# Substitutions in a minibinder against the FaeA-like protein of Budvicia aquatica

The surface covered on the target, the FaeA-like protein of Budvicia aquatica, centred on a helix presenting two tyrosines and an arginine, with a loop lying alongside. An 80-residue minibinder met this surface through its second and third helices and the loop between them.

Target sequence: MTMKPHDININAKSRQVRKNLLAALGRLCTIKYSAVNGEVDIQGDLSDDILRQIAPTTNDVAVALIDLNVYQTRYQLLQLAEEGVVLKTGVSKGRPIHWWLIGADKNT

Starting binder sequence: MSLEEKLERALKRLKKLLKKVKKKVKKGELLSEKEKEEILNIAMAAQFRQYDVSGEDPGDELSKEAFKAGNEAFDILNAQ

Modelled complex:
Amino acid sequence: MTMKPHDININAKSRQVRKNLLAALGRLCTIKYSAVNGEVDIQGDLSDDILRQIAPTTNDVAVALIDLNVYQTRYQLLQLAEEGVVLKTGVSKGRPIHWWLIGADKNT
Amino acid sequence: MSLEEKLERALKRLKKLLKKVKKKVKKGELLSEKEKEEILNIAMAAQFRQYDVSGEDPGDELSKEAFKAGNEAFDILNAQ
């Protein structure tokens, strides 16, 4: 079955939004990781405490994007977390979610 | 009015708007800038209320519904 032009535009735009978001998150993670300058011991899995200390928030990512508000940014990041592409901090009422691109602390 | 009642009211408004907007989009019609602004504002209002009830990461059923409905609005806006 041939995809309709409308379906193609939706898919292409969604992929571009995801790419832009991942690029922004990756850049923010790299900046944050470099800024700790070895003062934070990241030898195992990134704990919630470490993520809250160094990882960008939803708002940090949203500010780096032109086309998305914070709610749309949260939407995309949650989908990426469910896919295992990003880590997120655990549920904590009244606190922002922090996000980490898996692999940003390592060059694997 | 309780936080949950405010959220229910905002969600009802959003769902009603989404029903109308989805019909237009299914017909291949483009949304005006005024319509896009209305969709964005109403979706944001619902998710603002959802933040009040459950915080940024929704855990209860009502908050999950508002999160999901707002995201449907964002999907429509992103496709425009």

All structures and outcomes were computed predictions, with nothing measured in the laboratory. Each trial made substitutions in the best binder so far, the incumbent, and was compared with it.

## Helix 3 and the target's tyrosines

In trial 1, F74N was predicted to impair binding severely. Binder Phe74, in helix 3, had rested against target Tyr71, whereas the variant could not be placed reliably on the target. A small polar amide was probably a poor replacement for an aromatic ring beside the tyrosine. The starting design remained the incumbent.

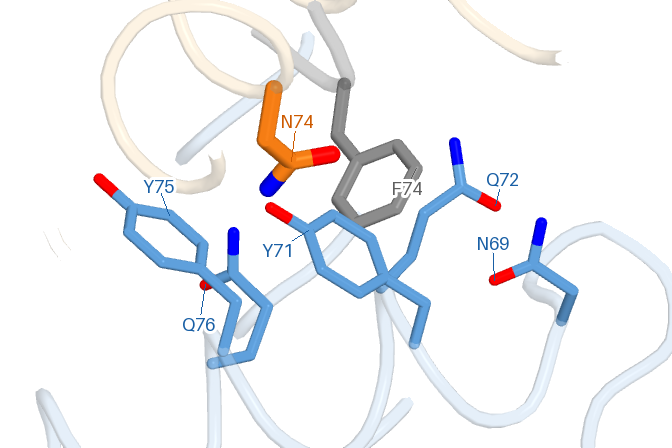
F74N near target Tyr71, Gln72 and Tyr75, with the old side chain in gray, the new one in orange and target residues in blue. Only one of the repeated predictions is pictured each time, with dashes for its possible hydrogen bonds; the text counts only contacts that most of the models share.

With V25H and D75K swapped in for trial 2, the design ended up a much stronger predicted binder. Binder position 25, in helix 1, made no lasting target contact before or after. In helix 3, Asp75 had hydrogen-bonded to and packed against target Tyr75, and Lys75 kept only the packing. Elsewhere, binder Leu40 and Met44 gained contacts with target Gln72 and Asn69, respectively, and binder Asn78 formed a hydrogen bond to target Gln76. Lysine's long aliphatic stem may have suited the tyrosine ring, although this trial could not separate the two substitutions. Both were carried forward.

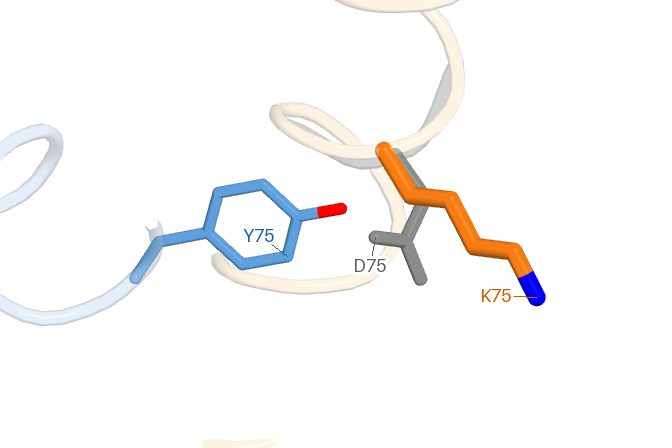
D75K beside target Tyr75, with the old binder superposed on the new pose.

## Helices 2 and 3 along the target helix

Relative to the new incumbent, Y51T in trial 3 was predicted to disfavor complex formation strongly. Binder Tyr51, in helix 2, had lain against target Tyr71 and Arg74, and the threonine variant had no dependable placement. An aromatic ring offers a broad face to both tyrosine and arginine, which a short side chain presumably could not supply.

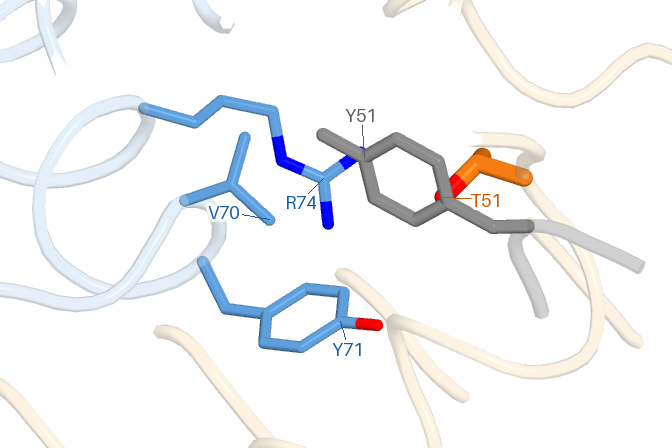
Y51T overlaid on the earlier pose, near target Val70, Tyr71 and Arg74.

The computed outcome of Y51Q with Q80N, in trial 4, was a large loss of binding. Besides removing the Tyr51 ring, the pair shortened the binder's terminal Gln80, whose backbone had hydrogen-bonded to target Asn11. The resulting complex was too uncertain to read. Loss of the ring would agree with trial 3, but Q80N could also have contributed.

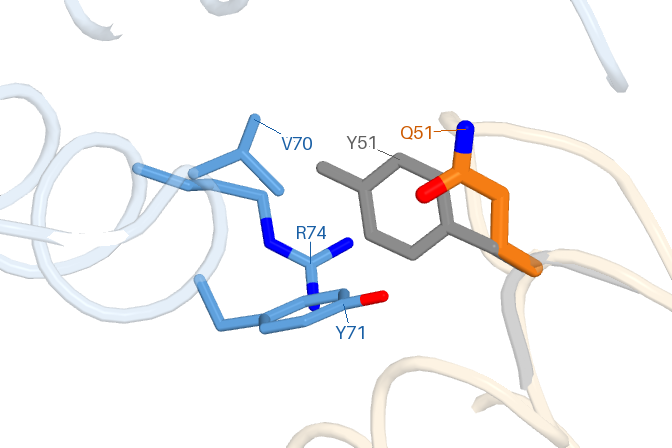
Y51Q overlaid on the earlier pose, near target Val70, Tyr71 and Arg74.

In trial 5, N78V was expected to weaken binding greatly. Binder Asn78, late in helix 3, had hydrogen-bonded to target Ser14 and Gln76 through its side chain, and to Ser14 through its backbone. The variant found no well-defined position, plausibly because valine's side chain cannot form hydrogen bonds.

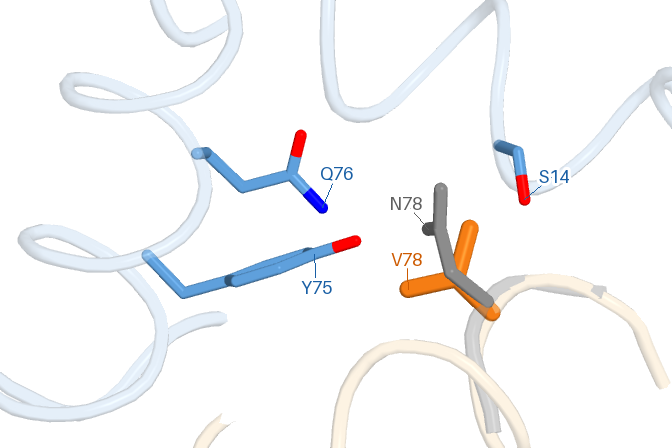
N78V overlaid on the earlier pose, near target Ser14, Tyr75 and Gln76.

Swapping in N78K for trial 6 left a much weaker binder in the prediction, again without a trustworthy pose. Lysine can donate hydrogen bonds, but it is longer, charged and unable to accept them. The site near target Ser14 therefore appeared to prefer a compact amide, with polarity alone being insufficient.

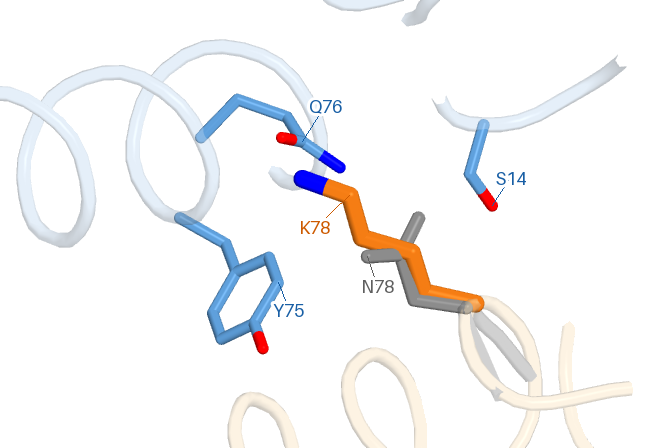
N78K overlaid on the earlier pose, near target Ser14, Tyr75 and Gln76.

Compared with the incumbent, Y51A in trial 7 seemed to disfavor the modelled complex heavily. Binder Ala51 kept no consistent contact where tyrosine had touched target Tyr71 and Arg74. Because alanine adds neither bulk nor polarity, the missing ring was the simplest explanation for all three variants at this position.

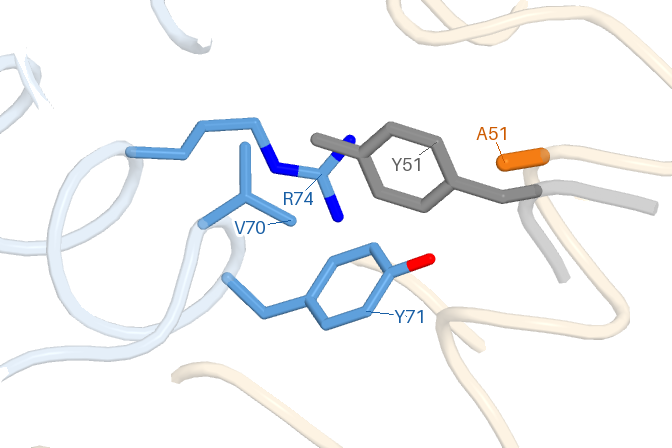
Y51A near target Val70, Tyr71 and Arg74.

## Around target Tyr71 and Arg74

The predicted result of Q47Y in trial 8 was a large loss of binding. Binder Gln47, in helix 2, had packed against target Tyr71 while hydrogen-bonding to Arg74. The variant was not docked with confidence. A rigid, bulky ring probably could not reproduce the way glutamine presented its oxygen to the arginine.

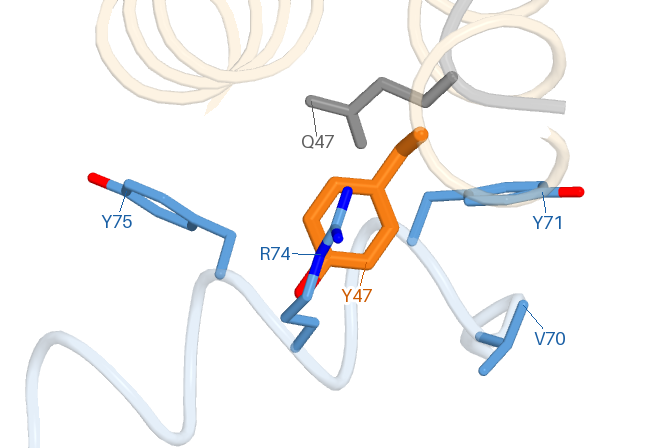
Q47Y overlaid on the earlier pose, near target Tyr71, Arg74 and Tyr75.

In trial 9, E56Y was computed to impair binding sharply. Glu56, in the binder's loop, had hydrogen-bonded to target Thr58 and the backbone of Ile97, while its own backbone bonded to target Arg74. It had also packed against these three and target Pro96. No reliable complex emerged with tyrosine, suggesting that this niche favored a slim carboxylate able to accept several hydrogen bonds.

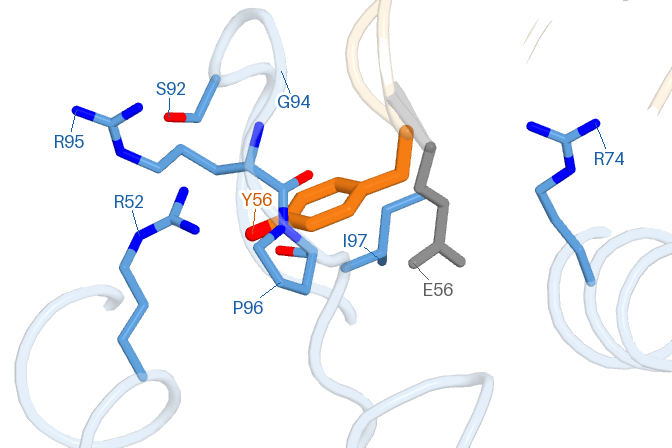
E56Y overlaid on the earlier pose, near target Arg74, Pro96 and Ile97.

With F74I and K75Q introduced in trial 10, the design became a far weaker predicted binder. Binder Phe74 had spanned target Tyr71, Gln72 and Tyr75, and binder Lys75 had leaned on Tyr75. The variant's placement was uncertain. Isoleucine is hydrophobic but lacks a flat face, which may have mattered, though its effect could not be separated from that of K75Q.

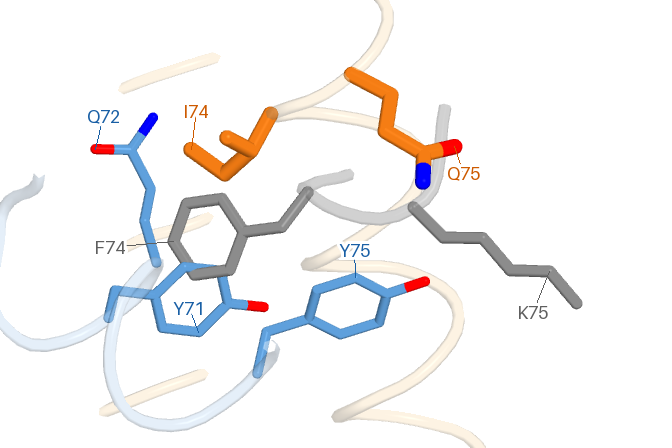
F74I and K75Q near target Tyr71, Gln72 and Tyr75.

Against the incumbent, Q47L with F74V in trial 11 was predicted to disfavor association strongly. Leucine could not retain the hydrogen bond from binder Gln47 to target Arg74, and valine offered the target's tyrosines less surface than binder Phe74. Either change might explain why no convincing arrangement was found.

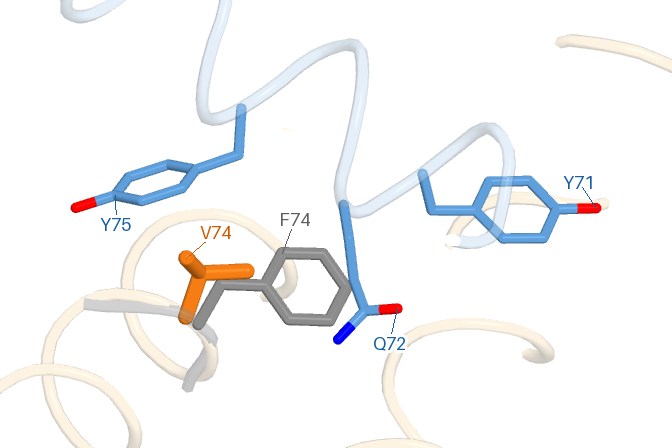
F74V overlaid on the earlier pose, near target Tyr71, Gln72 and Tyr75.

The outcome of Q50D with N71I, in trial 12, was a steep loss of predicted binding. Binder Gln50 in helix 2 had hydrogen-bonded to target Arg74, and binder Asn71 in helix 3 had touched target Tyr75. New contacts could not be assigned. Aspartate may have been too short despite its complementary charge, or branched isoleucine may have fitted poorly against the tyrosine.

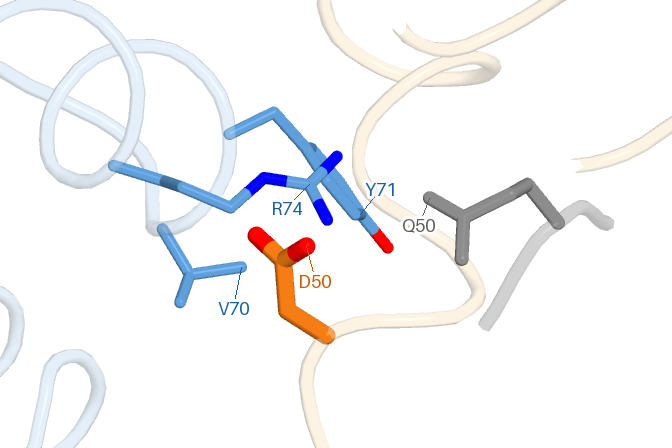
Q50D overlaid on the earlier pose, near target Val70, Tyr71 and Arg74.

In trial 13, F48K was predicted to improve binding. Binder position 48, in helix 2, only grazed target Tyr71 with either side chain, so the contacts did not explain the gain. Lysine may simply have suited the edge of the interface better than a hydrophobic ring. F48K joined the incumbent.

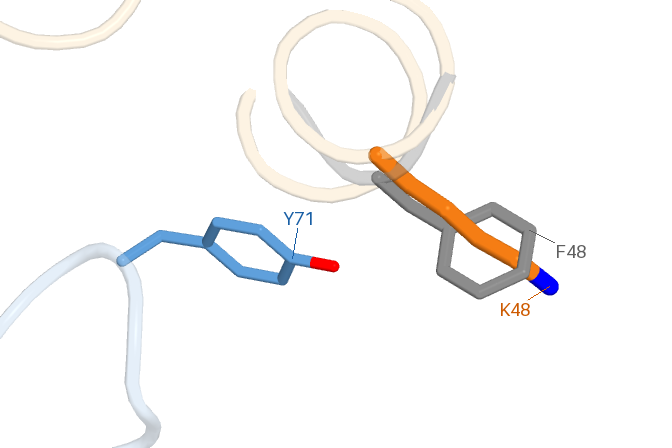
F48K beside target Tyr71.

## The binder's scaffold, loop and flanks

With H25V swapped in for trial 14, the design was expected to bind about as well as the incumbent. Neither residue at this helix 1 position engaged the target steadily. Since this reversed one substitution from trial 2 with little effect, D75K was the likely source of that earlier gain. The incumbent kept His25.

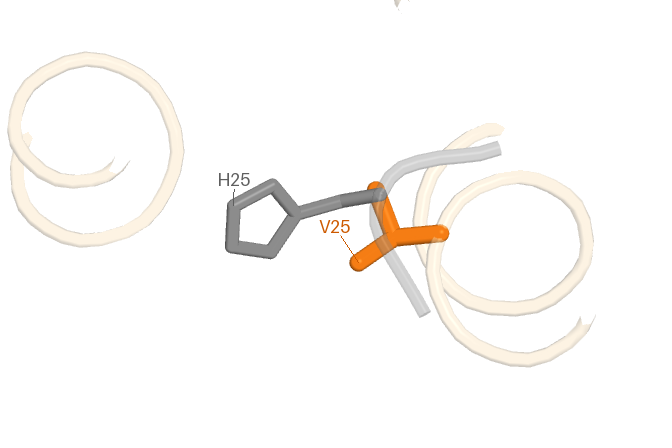
H25V, with no target residue close enough to be drawn.

Relative to the incumbent, E56A with D57M in trial 15 appeared to disfavor the computed complex greatly. Binder Glu56 had bonded to target Thr58 and the Ile97 backbone, while binder Asp57 had bonded to the target's Ser92 backbone and touched Ile97. The variant had no credible pose. Removing both carboxylates probably released the binder's loop from the target, although their separate shares were unknown.

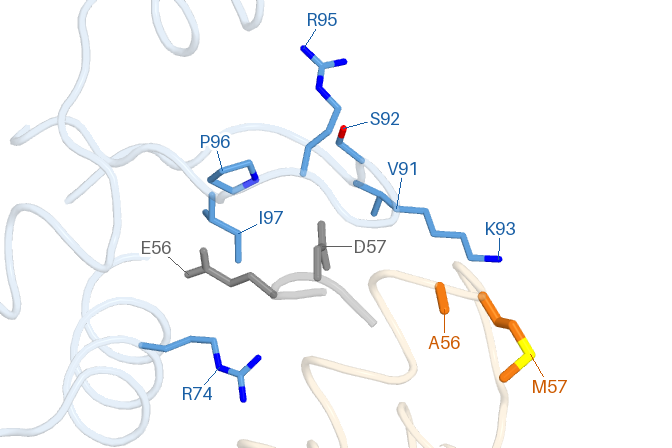
E56A and D57M overlaid on the earlier pose, near target Arg74, Ser92, Pro96 and Ile97.

The modelled outcome of L40Y with F67H, in trial 16, was a large loss of binding. In helix 2, binder Tyr40 kept leucine's contact with target Gln72 and added a hydrogen bond to target Asn69. In helix 3, binder His67 still lay against target Arg74 and now hydrogen-bonded to it, but lost phenylalanine's contact with target Leu78. Binder Met44 also parted from target Asn69, and binder Asn78 lost its backbone bond to target Ser14 and its bond to Gln76. The two new hydrogen bonds apparently did not offset these losses, and neither substitution could be singled out.

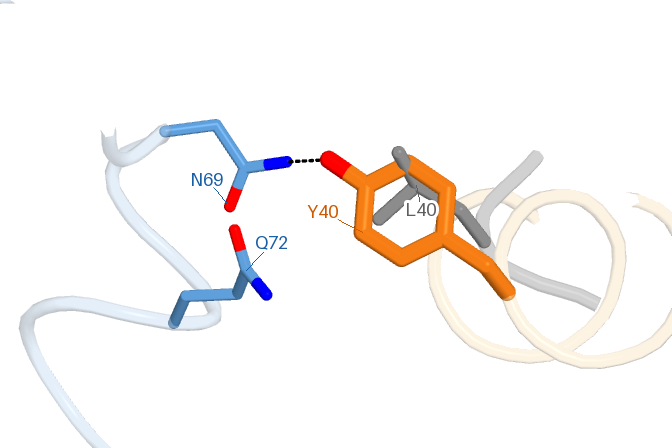
L40Y near target Asn69 and Gln72.

In trial 17, M44V was computed to improve binding. Binder Met44, in helix 2, had touched target Asn69 and Tyr71, while Val44 touched only Tyr71. Binder Lys48 now settled against that tyrosine too, and binder Asn78 gave up its bond to target Gln76 while gaining backbone hydrogen bonds to target Asn11. The smaller side chain may have let the binder seat more favorably. M44V was carried forward.

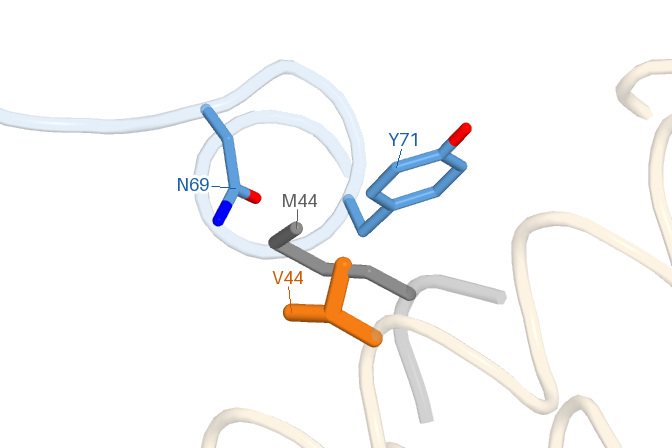
M44V near target Asn69 and Tyr71.

Swapping in E56Y and I76F for trial 18 gave a much weaker predicted binder, whose position on the target was unresolved. Binder Ile76, in helix 3, had made no persistent contact, whereas binder Glu56 had held its network with target Thr58, Arg74 and Ile97. Given trial 9, E56Y was probably sufficient to cause the loss, and the effect of I76F remained unknown.

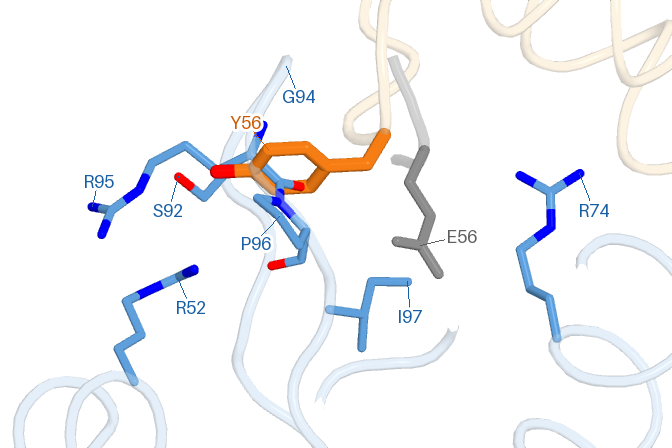
E56Y overlaid on the earlier pose, near target Arg74, Pro96 and Ile97.

## The whole interface

The best design came from trial 17. It carried V25H, M44V, F48K and D75K, had a confidently modelled interface, and was predicted to bind far better than the starting design.

Final binder sequence: MSLEEKLERALKRLKKLLKKVKKKHKKGELLSEKEKEEILNIAVAAQKRQYDVSGEDPGDELSKEAFKAGNEAFKILNAQ

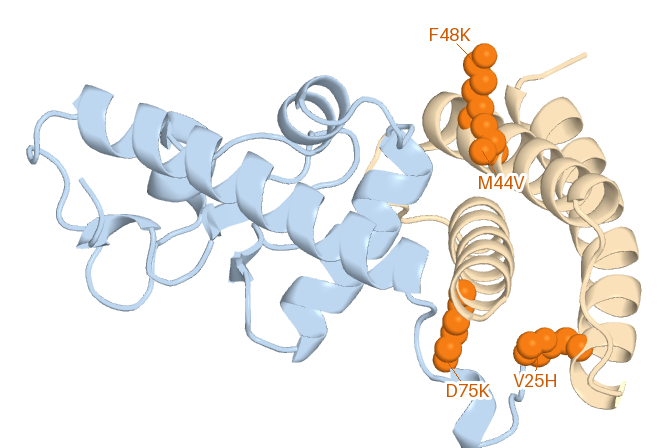
The final complex, with the target in pale blue, the binder in pale orange and side chains that differ from the start as orange spheres.

The predictions favored a binder that surrounded target Tyr71, Arg74 and Tyr75 with aromatic rings at binder positions 51, 67 and 74, and offered Arg74 hydrogen bonds from glutamines at 47 and 50. They also favored carboxylates at binder 56 and probably 57 facing the target's loop backbone, and asparagine at 78 near target Asn11 and Ser14. Beside the target's tyrosines, valine was preferred to methionine at binder 44, lysine to phenylalanine at 48, and probably lysine to aspartate at 75.

The predictions disfavored removing the rings at binder 51 or 74, placing tyrosine at 47 or 56, and replacing the amide at 78 with valine or lysine. Evidence for binder positions 40, 50, 57, 67 and 71 was weaker, because each was altered only as part of a pair.